Engineer: A tryptophan on a loop marks one side of this site, beside strands bearing greasy patches and several arginines. The target is a peptidase M23 domain-containing protein from Actinomycetes.

Target sequence: MPAGGAVARPGPIAPDPPPVATARFGWPLGGPPPVARRFEPPPRPWLPGHRGVDLAAAPDVPVRAAGPGVVRFAGRLAGRGVVSIDHADGLRTTYEPITPTVVAGQSVRAGEQIGVLEAGHPGCPVVACLHWGLRRGEVYLDPLALVGRARVRLLPTFP

Starting 64-residue minibinder: QNNDGLTLKDLFHLYWDIAEKPEAVAIVYKLYKEGEKQKDNGADEKELVKKYFKKFDEVVIKYQ

Modelled complex:
Amino acid sequence: MPAGGAVARPGPIAPDPPPVATARFGWPLGGPPPVARRFEPPPRPWLPGHRGVDLAAAPDVPVRAAGPGVVRFAGRLAGRGVVSIDHADGLRTTYEPITPTVVAGQSVRAGEQIGVLEAGHPGCPVVACLHWGLRRGEVYLDPLALVGRARVRLLPTFP
Amino acid sequence: QNNDGLTLKDLFHLYWDIAEKPEAVAIVYKLYKEGEKQKDNGADEKELVKKYFKKFDEVVIKYQ
Repeated sequence: MPAGGAVARPGPIAPDPPPVATARFGWPLGGPPPVARRFEPPPRPWLPGHRGVDLAAAPDVPVRAAGPGVVRFAGRLAGRGVVSIDHADGLRTTYEPITPTVVAGQSVRAGEQIGVLEAGHPGCPVVACLHWGLRRGEVYLDPLALVGRARVRLLPTFP
Repeated sequence: QNNDGLTLKDLFHLYWDIAEKPEAVAIVYKLYKEGEKQKDNGADEKELVKKYFKKFDEVVIKYQ
């Protein structure tokens, strides 16, 4: 019989990403773009942070649904075009700033064009960034987990 | 296109995701809580969504 066991250390609290590594999600920009700003979950839900990632690209490039789903919202918010898509397992993605080419209620496949990228996303170090968000219910998640690019953690973190 | 199923919570999260400045984040949250209280007190949610669309828009534009 093996001898001994290590004492596990308790980890800090943060939510684990969901097990969404299955199959059907890809980049909304046709390949892995530069990540200009990473997911920065706020310490409390009502505090500031970064609730998605910012992906650098040229303005006017096609933006594509990251996975199959139904468009929940397509329209303008605060002068910016926004698309939001409901997926399986309670996941919802959000894409801004884009000029939508889809409408609420429309079914989309993974990789289907949902709009074109607008310039001028605040905080973007180049002419255009796509802000790409992921949430399940009221919990914001790192969308890079959908494409296998979430950060590796030494200890699990979750409240 | 208007989505007839758009809830006040859906609208809140759309604006909250795009609100990056601390002032906008806090005010959008406060407005959402006010709207939910009105819903709990019997206000029509479709009318609340129309009302809060304008309120959230103003805040996020102000603090962009």

Analyst: Each mutant is compared with the parent, the best design so far. The structures and outcomes all come from computer prediction, and none is a laboratory measurement.

Engineer: What does L14V do in the binder's first helix?

Analyst: It is predicted to bind more weakly. Valine still rests against target F73 and L77, as leucine does, but binder D17 loses its hydrogen bond to target H131. The shorter, β-branched side chain may seat the helix less well.

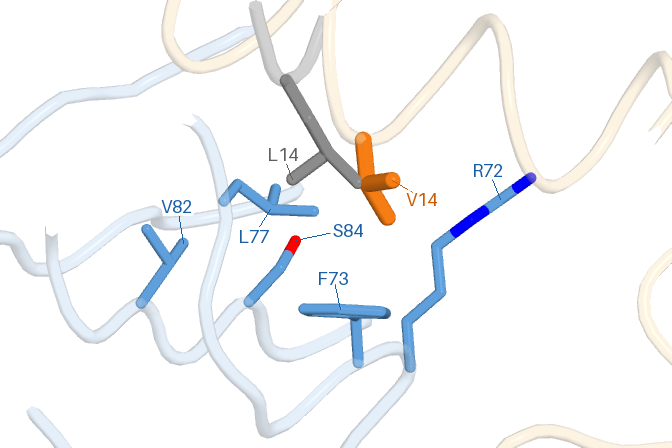
L14V near target F73 and L77, with the old side chain gray, the new one orange and target residues blue. Dashes in these pictures mark polar contacts in a single prediction; the text follows the consensus of the predictions, so the two can differ.

Engineer: And L6D, in the binder's opening loop?

Analyst: This mutant is expected to be a weaker binder. Leucine lies against target F73, whereas aspartate finds no lasting partner. Binder D4 gains bonds to target R72, S84 and R92, but binder G5 loses its backbone hydrogen bond to R72. Uncovering the ring probably contributes to the loss.

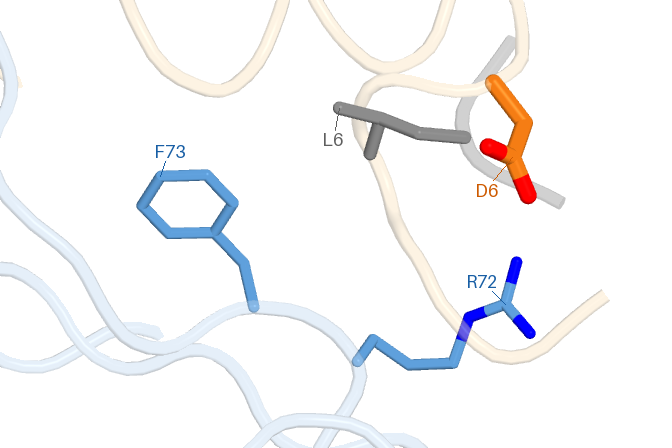
L6D beside target R72 and F73.

Engineer: How about D17E, in the first helix?

Analyst: It is predicted to bind more tightly and becomes the parent. Aspartate hydrogen-bonds to target H131 and touches Y140. Glutamate keeps both contacts, adds a hydrogen bond to target T94, and packs against T94 and H131. One extra methylene seems to carry the same charge farther into this polar patch.

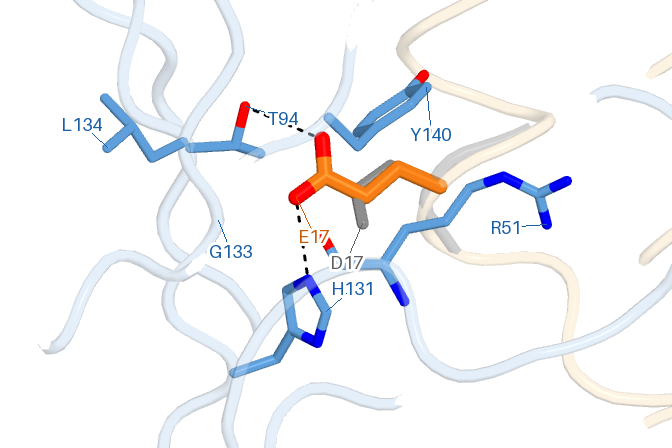
D17E among target T94, H131 and Y140.

Engineer: With E17 in place, what about G5Y in the opening loop?

Analyst: Predicted binding is about the same, so the parent stays. Tyrosine keeps the backbone hydrogen bond to target R72, bonds to that residue's main chain and reaches target A104. Binder N3 loses its contacts with target F73 and A74, which may cancel any gain.

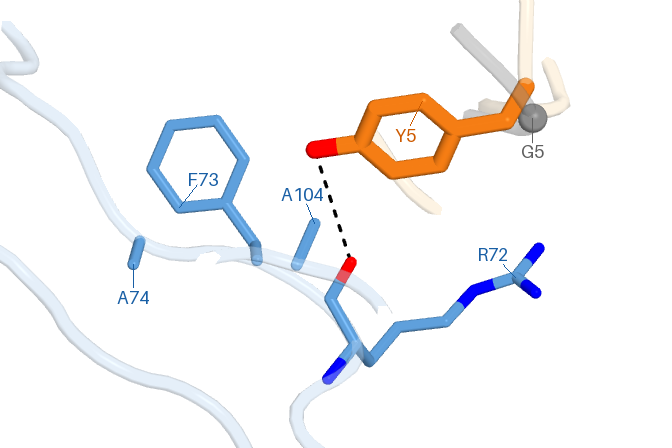
G5Y near target R72, F73, A74 and A104.

Engineer: What happens with Y15W, in the first helix?

Analyst: That mutant is predicted to bind far more weakly. Tyrosine leans on target L77, and tryptophan touches A78 as well. However, two backbone hydrogen bonds disappear, from binder H13 to target Y140 and from binder I18 to target R80. The larger ring may push the helix out of position.

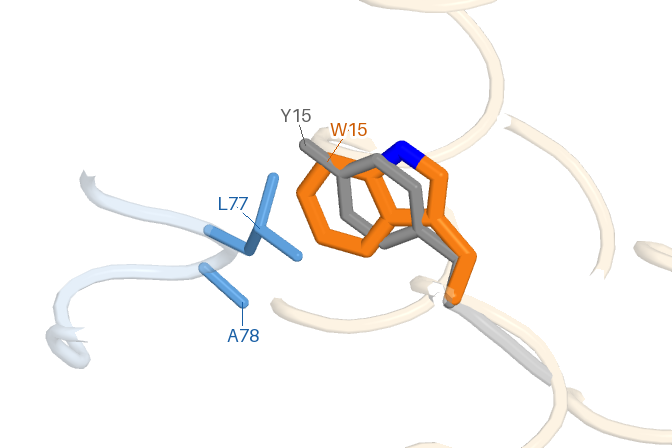
Y15W beside target L77 and A78.

Engineer: And N2M/L14E, spanning the opening loop and first helix?

Analyst: The pair is expected to make a weaker binder. Binder N2 only grazes target A104, and methionine has no stable contact. Glutamate at 14 keeps target L77 and hydrogen-bonds to S84, but leaves F73. A charge on that greasy patch is a plausible cost, though the two changes aren't separated.

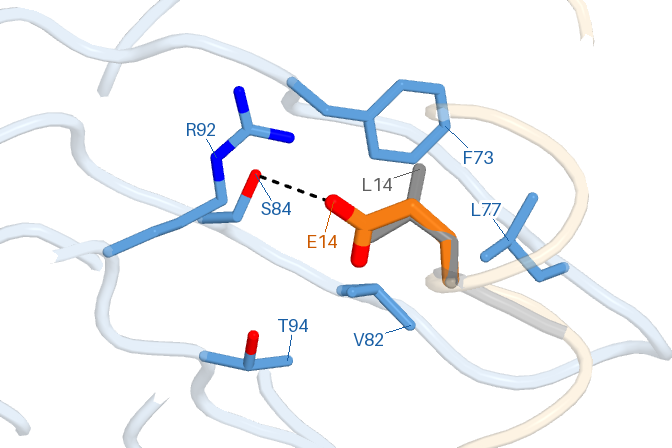
L14E among target F73, L77 and S84.

Engineer: How does G5Q fare?

Analyst: It is expected to bind about as well as the parent. The backbone hydrogen bond to target R72 survives, as it does with tyrosine. A bond made through the main chain may explain why such different residues are tolerated.

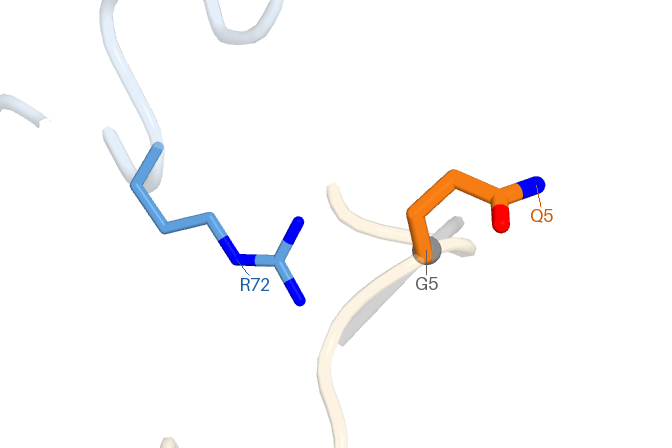
G5Q next to target R72.

Engineer: What about Q1V/D10N, at the binder's tip and in its first helix?

Analyst: This mutant is predicted to bind more weakly. Position 1 only brushes the target either way. Binder D10 forms salt bridges with target R72 and R92, while neutral asparagine manages just a hydrogen bond to R92. Losing the charge is the likelier cause, although Q1V could contribute.

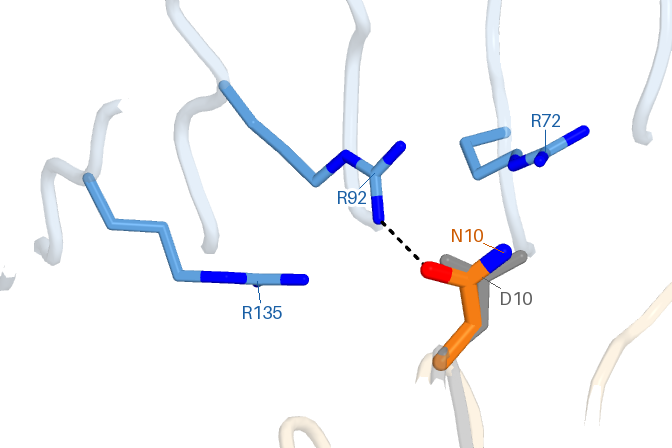
D10N near target R72, R92 and R135.

Engineer: And W16F, in the first helix?

Analyst: Binding is predicted to stay level. Tryptophan contacts target P45, R51, Y140 and the loop tryptophan, W46. Phenylalanine keeps all but W46, which suggests that the contact between the two tryptophans is dispensable.

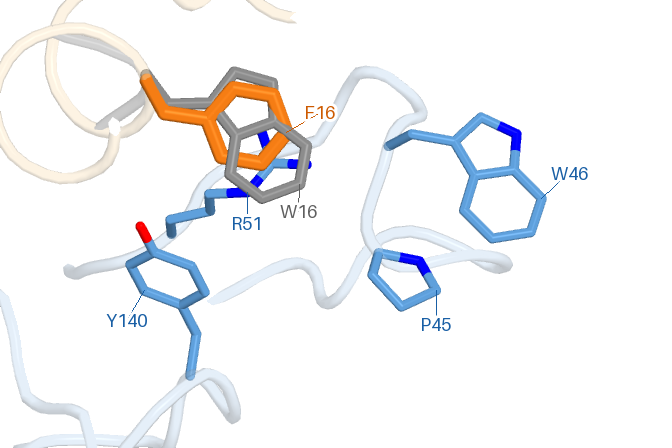
W16F among target P45, W46, R51 and Y140.

Engineer: What does H13E do, a turn earlier in that helix?

Analyst: It is expected to give a weaker binder. Histidine lies against target R135 and Y140 and hydrogen-bonds to Y140. Glutamate trades those contacts for salt bridges with target R72 and R92. Those arginines already pair with binder D10, so a second acid may add too little to repay the lost packing.

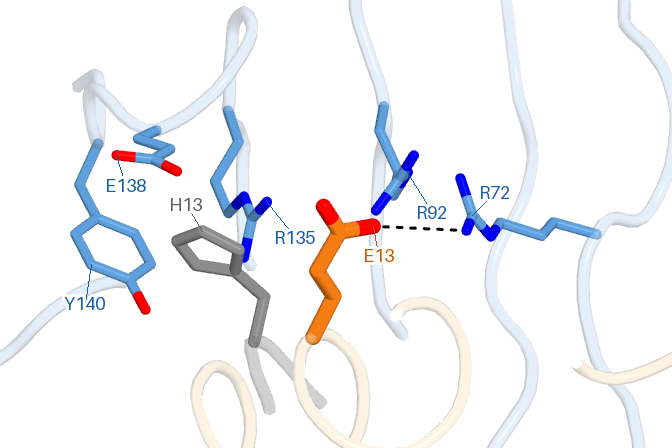
H13E with target R72, R92, R135 and Y140.

Engineer: How about Y15L/I18A, both in the first helix?

Analyst: The double mutant is predicted to bind more weakly. Leucine at 15 preserves the contact with target L77. Binder I18 rests on target L77 and E96 and makes a backbone hydrogen bond to R80, whereas alanine hardly reaches R80 or E96. Space left empty at 18 may be responsible, but neither change appears alone.

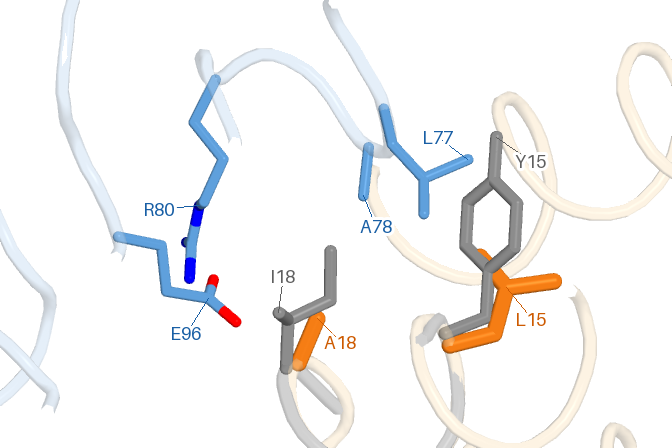
Y15L/I18A near target L77, A78, R80 and E96.

Engineer: What is the outcome for H13F?

Analyst: It is expected to be a comparable binder, so histidine stays. Phenylalanine gives up the side-chain hydrogen bond to target Y140 but keeps the backbone one, and sits against target R135, E138 and Y140. Taken with H13E, this suggests that a flat ring matters more here than polarity.

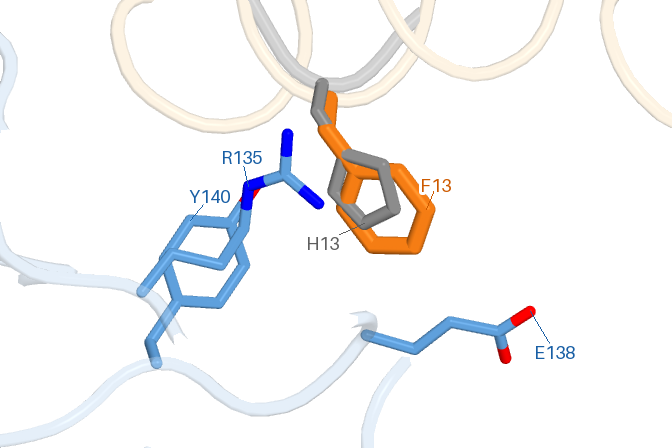
H13F beside target R135, E138 and Y140.

Engineer: And E20L, in the loop after the first helix?

Analyst: Predicted affinity is essentially unchanged. Leucine removes a negative charge near target E96 and touches target P122. Both look helpful, so the contacts don't explain the flat result.

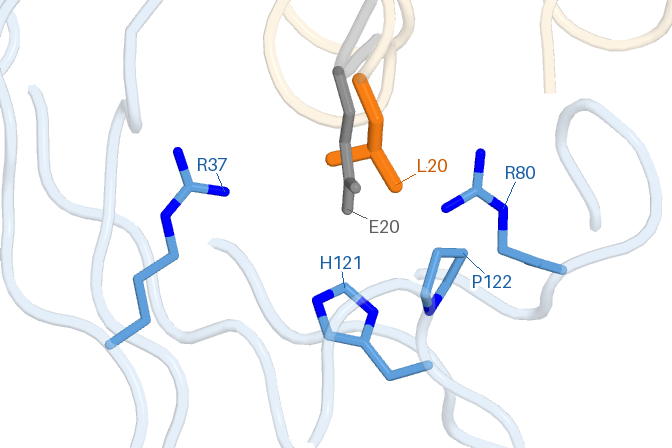
E20L near target R37, R80, H121 and P122.

Engineer: Back in the opening loop, what about L6Q?

Analyst: It is predicted to bind much like the parent. Glutamine still covers target F73 and adds a hydrogen bond to the backbone of target R72. Unlike the short, charged aspartate, it apparently has enough length to stand in for leucine.

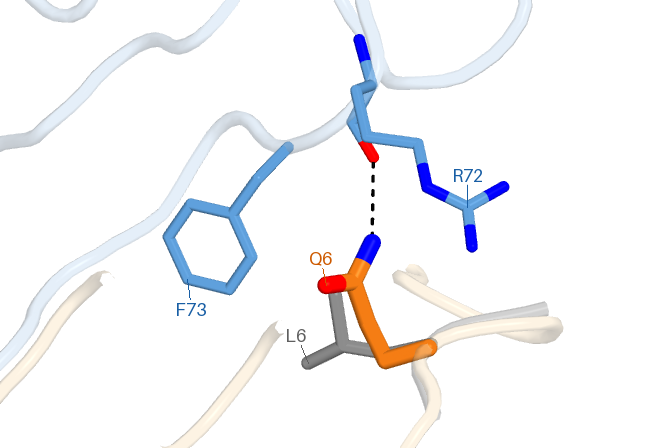
L6Q beside target R72 and F73.

Engineer: How does V25I fare in the second helix?

Analyst: No real shift in binding is predicted. Valine touches target L47 and P48, while isoleucine touches only P48. The added bulk seems to offer nothing against this loop.

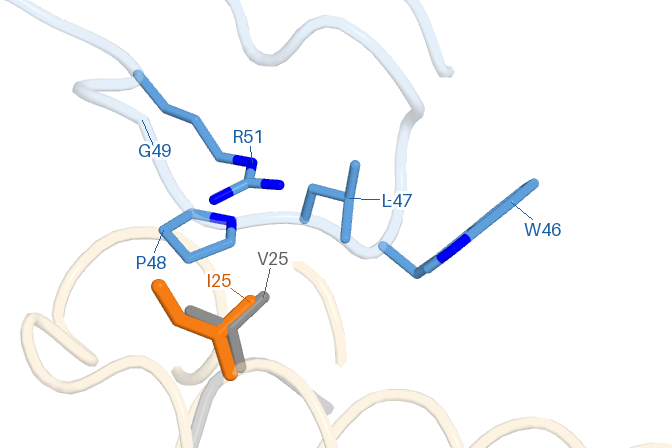
V25I alongside target W46, L47 and P48.

Engineer: What happens with W16M?

Analyst: It is expected to be a stronger binder, and the change joins D17E in the parent. Of the tryptophan's four partners, methionine keeps only target R51. Elsewhere, binder E20 gains a salt bridge with target R80, and binder Y29 reaches target P45. A slimmer, flexible side chain may let its neighbors settle better, though its own contacts don't account for the gain.

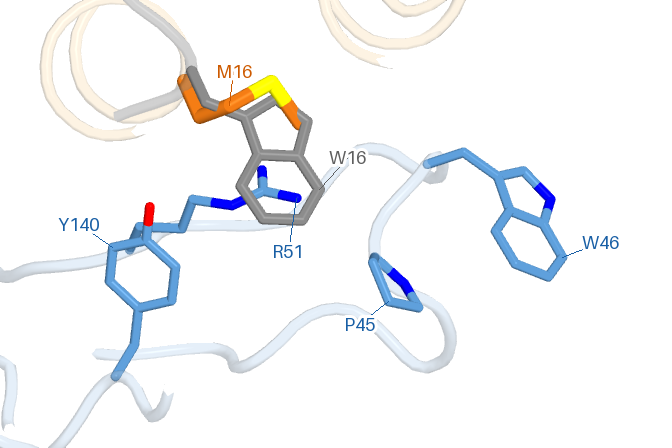
W16M among target P45, W46, R51 and Y140.

Engineer: And N3L/I18Q, in the opening loop and first helix?

Analyst: This mutant is predicted to bind more tightly, and both changes are kept. Glutamine at 18 retains isoleucine's packing against target L77 and E96. It loses the backbone bond to target R80 but hydrogen-bonds to E96 and the L77 backbone, which seems to suit this partly polar spot. Leucine at 3 loses asparagine's bond to target A74 and only skims F73, while binder Q1 settles onto target G75 and R76. Salt bridges from binder D10 to target R72 and from binder E20 to target R80 also go. Either change, or both, could supply the net gain.

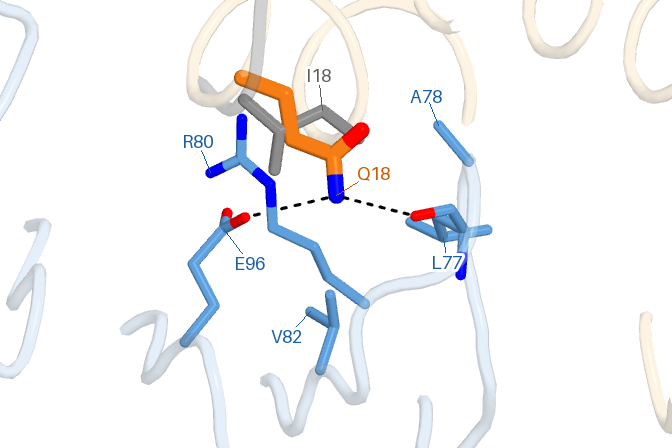
I18Q near target L77, R80 and E96.

Engineer: Which design comes out best overall?

Analyst: The one carrying N3L/W16M/D17E/I18Q. It is predicted to bind far more tightly than the start, and its interface is modelled with confidence.

Final sequence: QNLDGLTLKDLFHLYMEQAEKPEAVAIVYKLYKEGEKQKDNGADEKELVKKYFKKFDEVVIKYQ

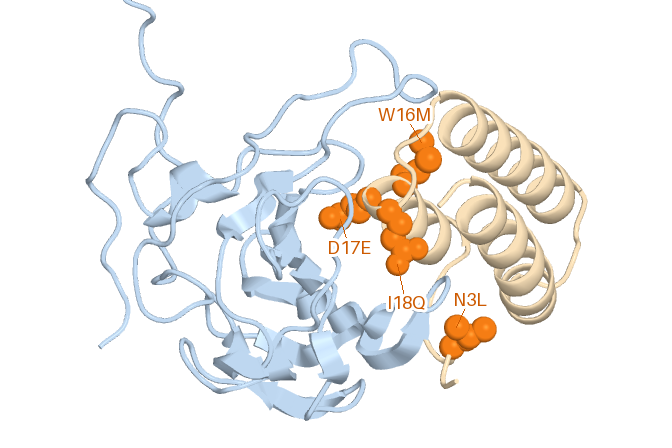
The final complex, with the target pale blue, the binder pale orange and the N3L/W16M/D17E/I18Q side chains as orange spheres.

Engineer: So what does this target want from a binder?

Analyst: The predictions favor a first helix that carries most of the interface. Binder L14 and Y15 cover the greasy patch of target F73 and L77, helped by leucine or glutamine at binder position 6. Binder D10 supplies an acid for target R92, and a ring at 13 lies against target R135 and Y140. Methionine is preferred to the aromatics tried at 16, and glutamate at 17 reaches target T94 and H131. Glutamine at 18 is favored, at least alongside leucine at 3. The second helix meets the target's W46 loop and the third meets target A78, though those contacts are mostly unexplored.

Binder positions 5, 20 and 25 tolerate the changes tried. The predictions argue most strongly against tryptophan at 15, and also against aspartate at 6, glutamate at 13 and valine at 14. With less certainty, because the changes come in pairs, they discourage neutralizing 10, putting an acid at 14 or trimming 18 to alanine.